The target is prefoldin subunit beta: MDNPNTQDIQALVQELQLARNQIQTVSTQINEISLTLESLSKQDKNRPVFRAVGNLLLEVDDRDELVNELSTSKETFESHLQRMVERENELRSQYDSVVSSME

The starting binder is a nanobody: EVQLVESGGGVVQPGRSLRLSCAASGFTLSDYYMHWVRQAPGKGLEWIGNIDTGGSTNYNPSLKSLVTISRDDSTNTLYLQMNSLRAEDTAIYYCARATFIPFGFGPELLFSWGKGTLVTVSS

All structures and binding outcomes here are computed predictions, not measurements.

The first mutant is Y33H+P107Y+E108N, with one edit in CDR1 and two in CDR3. The starting nanobody cannot be placed reliably on the target, so the old residues have no contacts to describe. The mutant is predicted to bind far better and becomes the reference, the design on which further edits are made and judged. Y107 rests against target R51, N108 forms a backbone-to-backbone hydrogen bond with target A52, and H33 makes no lasting contact. CDR3 may now be anchored along a target strand, though no single edit can take the credit.

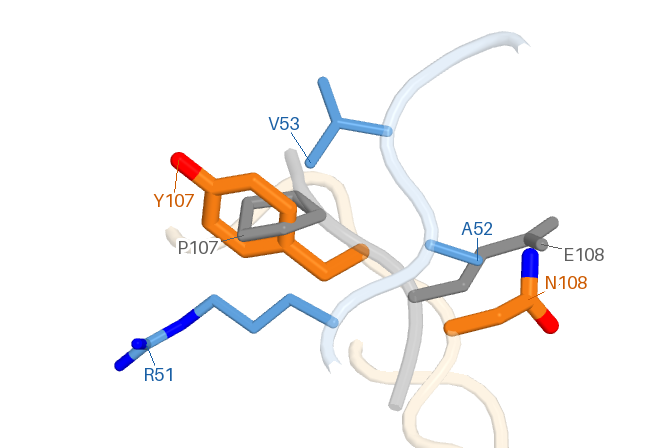
P107Y+E108N beside target R51, A52 and V53, with old side chains gray, new ones orange and target residues blue. Each close-up shows one of several predicted models, with close polar atoms joined by dashes; the description keeps to bonds found in a majority of the models.

Y107D replaces the CDR3 tyrosine lying against target R51 with a short acid. It ranks lower. D107 only grazes target R51, A52 and V53, and binder F111 loses its packing with target L40 and Q43, although binder R97 gains a hydrogen bond to target S39. The arginine seems better served by a broad ring than by an opposite charge.

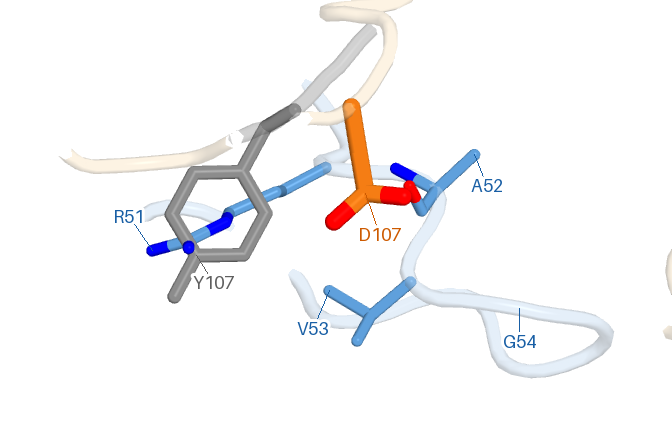
Y107D with target R51, A52, V53 and G54.

T99S+F100G+N108E alters three CDR3 residues. In the reference, T99 touches target L35 and hydrogen-bonds to T36, F100 meets target E32 through packing and a backbone hydrogen bond, and N108 pairs with target A52. The combination is predicted to impair binding. E108 keeps the pairing, but S99 and G100 hardly reach the target helix, and binder I101 leaves target T36 and L70. The smaller side chains may loosen this stretch of the loop.

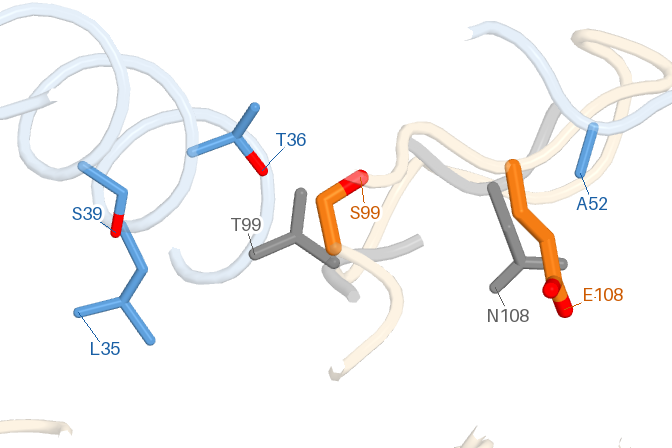
T99S+N108E with target L35, T36, S39 and A52.

Y107P+N108E+F111L restores the starting residues opposite target R51 and A52. It also shrinks F111 in CDR3, which sits against target S39, L40, Q43 and V49 and bonds to Q43 through its backbone. This mutant ranks far lower, with no dependable pose. The two reversions may undo the strand anchor, but their effect cannot be separated from that of F111L.

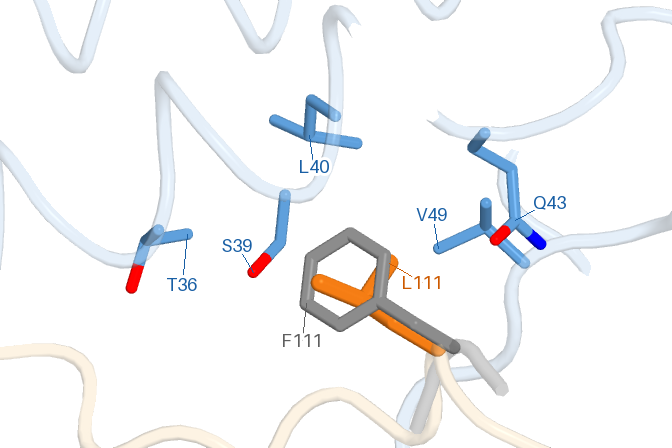
F111L among target T36, S39, L40, Q43 and V49.

L110P changes a CDR3 residue whose backbone hydrogen-bonds to that of target F50. The edit is predicted to be severely damaging, and the binder's placement becomes uncertain. Proline lacks an amide hydrogen and restricts the backbone, so it probably disrupts the strand pairing.

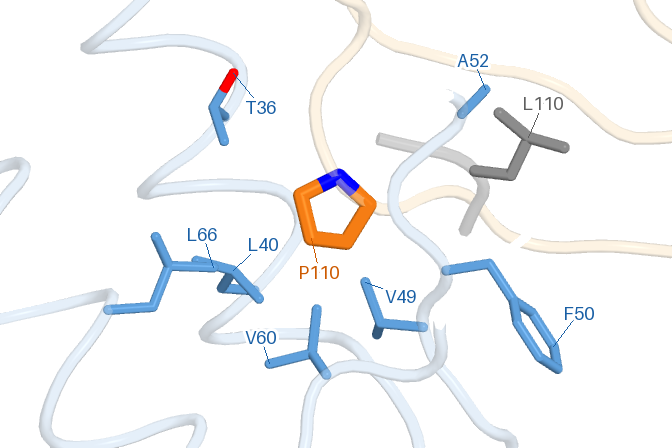
L110P laid onto the reference pose, near target V49, F50 and A52.

F103I puts a smaller, branched side chain at a CDR3 position with no consistent target contact. It is predicted to improve binding and joins the reference. I103 settles against target S73, while binder Y107 adds a hydrogen bond to target R51 and binder L109 reaches target L40. Isoleucine may fit this helix surface more easily than the ring does.

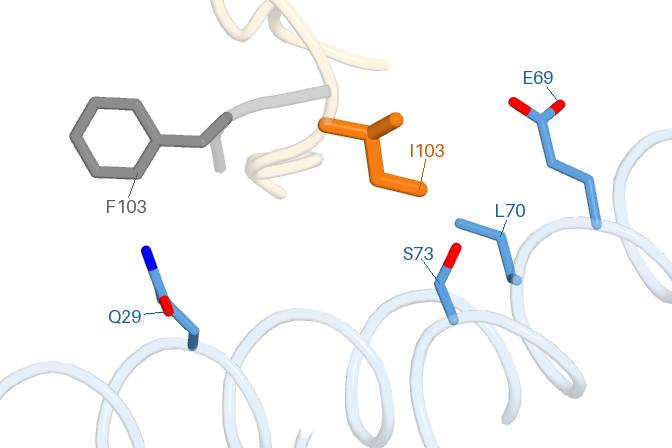
F103I with target Q29, E69, L70 and S73.

P102K+L109I+F111Q edits three packing residues of CDR3. P102 touches target Q29, E32 and I33; L109 touches target L40, V49, R51 and L66; and F111 covers the patch around target L40. The mutant is predicted to bind far worse, and no reliable complex emerges. Polar replacements at partly hydrophobic sites are a plausible cause, as is the altered branching at 109.

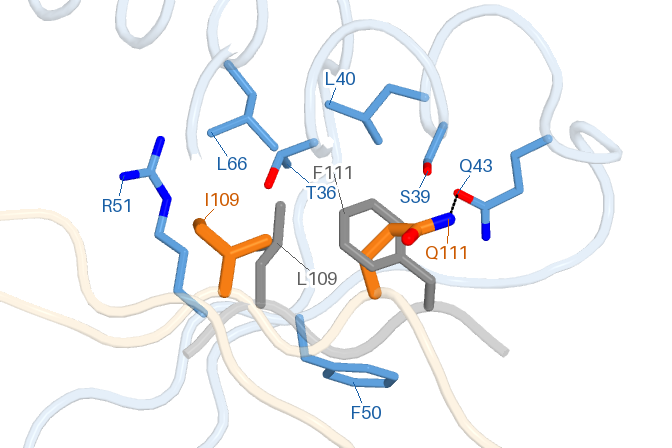
L109I+F111Q near target L40, Q43, R51 and L66.

F100G removes the CDR3 ring that leans on target E32. This is predicted to diminish binding sharply. G100 only brushes E32, binder I101 loses target T36 and L70, and binder L109 loses target L40, despite a new hydrogen bond from binder R97 to target S39. Glycine's flexibility probably unsettles the neighboring packing.

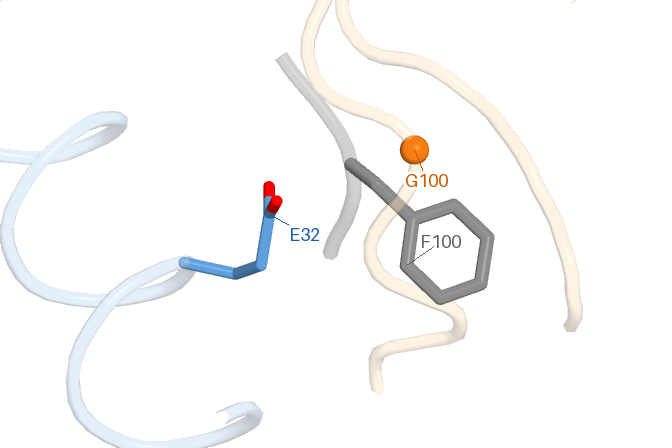
F100G beside target E32.

T99S+F100K+P102I changes the residues lining the target helix from Q29 to T36. It ranks far below the reference. K100 and I102 both form backbone hydrogen bonds to target Q29, and K100 also engages target E32, but S99 loses the bond to target T36. Binder Y32 parts from target L35, and binder L109 from target L40 and V49. The loop seems to gain contacts at one end at the expense of the other.

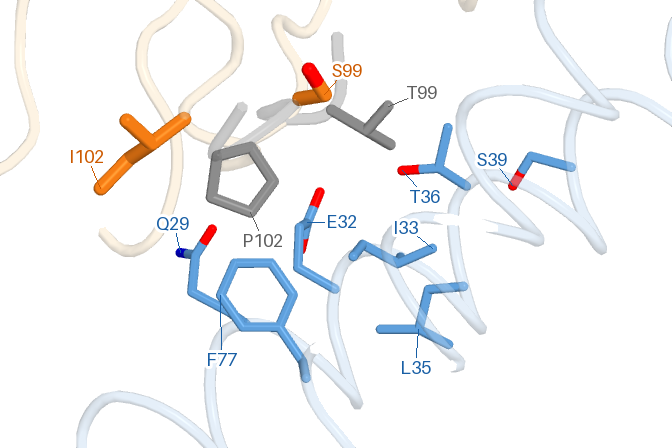
T99S+P102I with target Q29, E32, I33, L35 and T36.

N108E, now alone, lengthens and charges the residue paired with target A52. It is predicted to impair binding greatly. The backbone bond survives and nearby residues gain some packing, but binder Y32 and T99 lose target L35, and binder I101 loses target T36. The local contacts do not explain the drop; asparagine may favor a better loop shape.

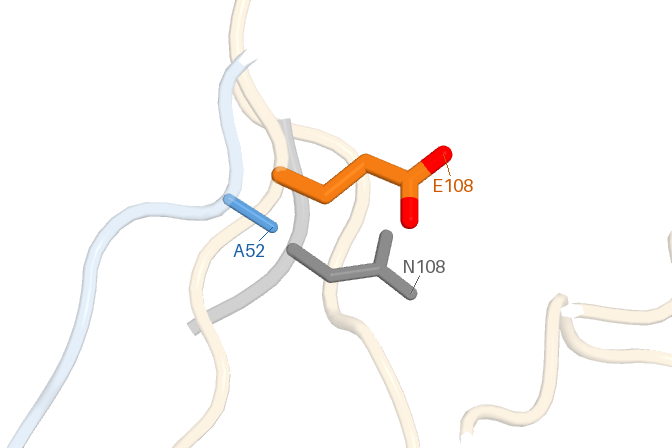
N108E beside target A52.

N108L+F111Y makes that same residue hydrophobic and adds a hydroxyl to the ring against target L40 and V49. The pair is predicted to be highly damaging and leaves no trustworthy pose. Losing the asparagine could be enough, though the hydroxyl may also crowd its site.

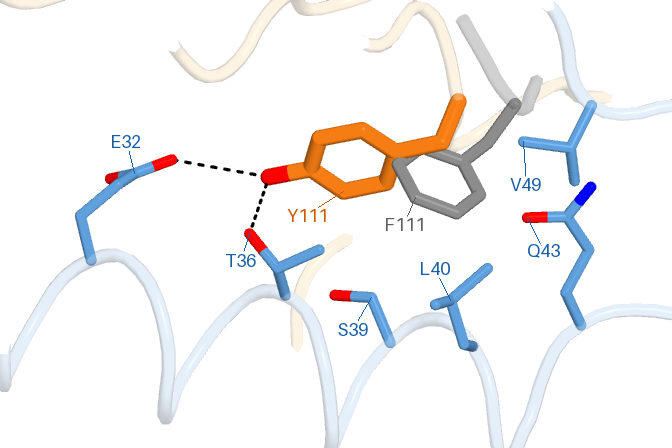
F111Y among target T36, S39, L40, Q43 and V49.

I103G strips away the side chain that touches target S73. The mutant ranks much lower. G103 holds no steady contact, binder L109 loses target L40, and framework W113 loses its backbone hydrogen bond to target R47. Taken with the earlier phenylalanine, this suggests that position 103 needs a side chain of suitable size and shape.

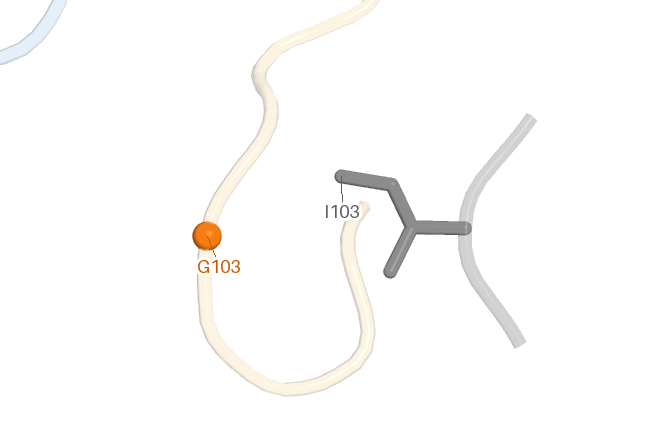
I103G, with the reference binder laid onto the mutant's pose.

T99H+P102L+L110E replaces the threonine bonded to target T36, the proline against target Q29, E32 and I33, and the leucine paired with target F50. It is predicted to bind far worse and cannot be positioned with confidence. Larger residues may crowd the helix, or the new charge may disturb the strand.

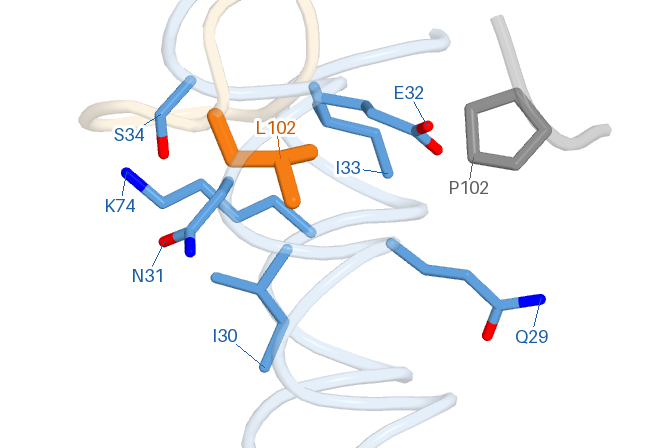
P102L laid onto the reference pose, near target Q29, E32, I33 and K74.

P102S+L109M+F111L changes the same proline and the two CDR3 side chains that share target L40 and V49. Together the edits are predicted to diminish binding heavily. S102 hydrogen-bonds to target Q29 but gives up E32 and I33. M109 misses target L40, while L111 trades target S39 for T36. Binder T99 and F100 also lose packing, so a looser fit along the helix is the likely cost.

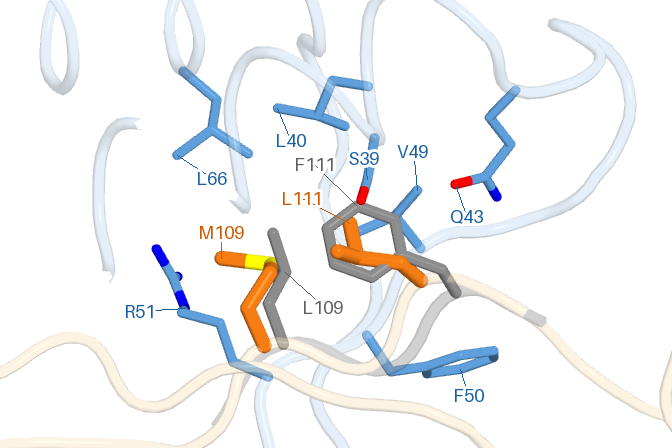
L109M+F111L with target S39, L40, V49, R51 and L66.

In Y32L+R97W+S112D, the old CDR1 tyrosine lies on target L35, while R97 and S112 of CDR3 only skim target S39 and Q43, respectively. The mutant ranks far lower and has no convincing pose. Such light contacts hardly explain this; the residues may instead support the shape of the binder's loops.

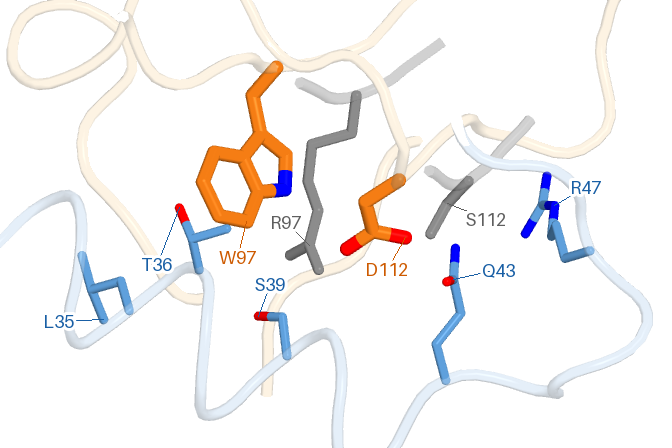
R97W+S112D near target L35, S39, Q43 and R47.

L29F+F111L enlarges a CDR1 residue with no stable target contact and shrinks the one against target S39, L40, Q43 and V49. The pair is predicted to boost binding and is carried into the reference. F29 stays off the target, and L111 keeps its packing with target S39 and L40 and its backbone bond to Q43. Binder T99 and F100 lose some packing, but CDR1 gains hydrogen bonds from Y32 to target S39 and from H33 to target E32. F29 may reposition CDR1, or L111 may let the helix sit differently. Neither edit is isolated, but leucine at 111 is evidently acceptable in this setting.

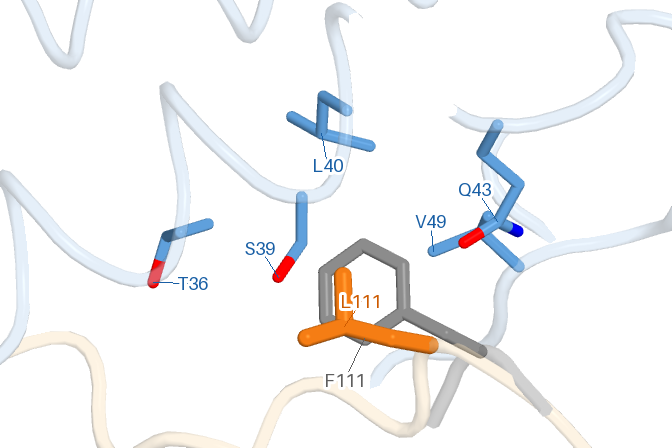
F111L with target T36, S39, L40, Q43 and V49.

T99V swaps a hydroxyl for a methyl in the residue hydrogen-bonded to target T36. The mutant is predicted to bind much worse. V99 touches T36 without bonding to it, and binder H33 and F100 both lose their hydrogen bonds to target E32. Since valine is about the size of threonine, the hydroxyl probably matters. Serine, tried only alongside other edits, also loses the bond, so threonine's branch may help orient it.

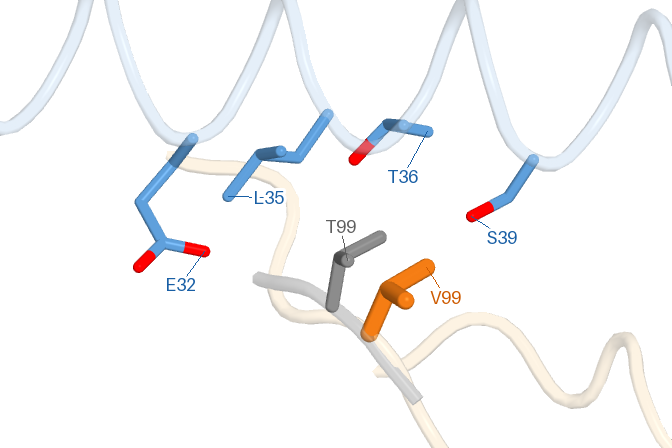
T99V with target E32, L35, T36 and S39.

The best design is Y33H+P107Y+E108N+F103I+L29F+F111L, which ranks far higher than the start and has a confidently modelled interface. Its sequence is: EVQLVESGGGVVQPGRSLRLSCAASGFTFSDYHMHWVRQAPGKGLEWIGNIDTGGSTNYNPSLKSLVTISRDDSTNTLYLQMNSLRAEDTAIYYCARATFIPIGFGYNLLLSWGKGTLVTVSS

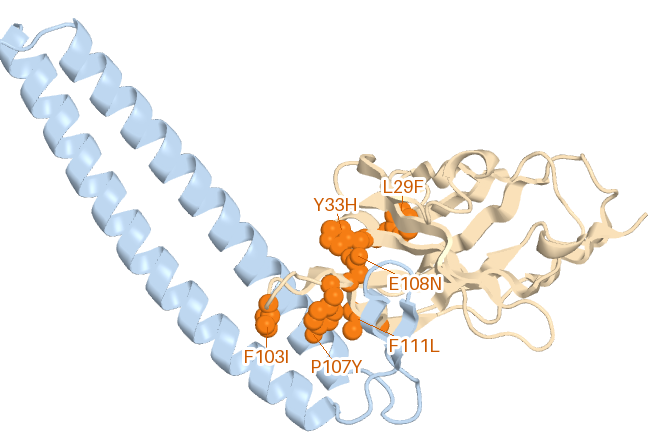
The final complex, with the target pale blue, the binder pale orange and side chains that differ from the start as orange spheres.

The predictions favor a binder whose CDR3 pairs with a target strand while covering the adjacent helices. The backbones of binder N108 and L110 bond to target A52 and F50, with asparagine preferred at 108 and an aromatic Y107 against target R51. Hydrophobic side chains supply the packing: I101 on target T36 and L70, P102 on target Q29, I33 and F77, I103 on target E69 and S73, L109 on target V49, R51 and L66, and L111 on target S39 and L40. The unedited framework residues V37, L45, W47 and W113 cover the patch around target F50 and L57.

Along the polar stripe of the helix, the predictions favor hydrogen-bonding side chains: T99 for target T36, H33 for target E32, and Y32 and R97 for target S39. They disfavor glycine at binder positions 100 and 103, valine at 99, acids at 107 and 108, and proline at 110. Replacing P102 or L109, or putting a polar group at 111, also fares poorly, though those edits are seen only in combination.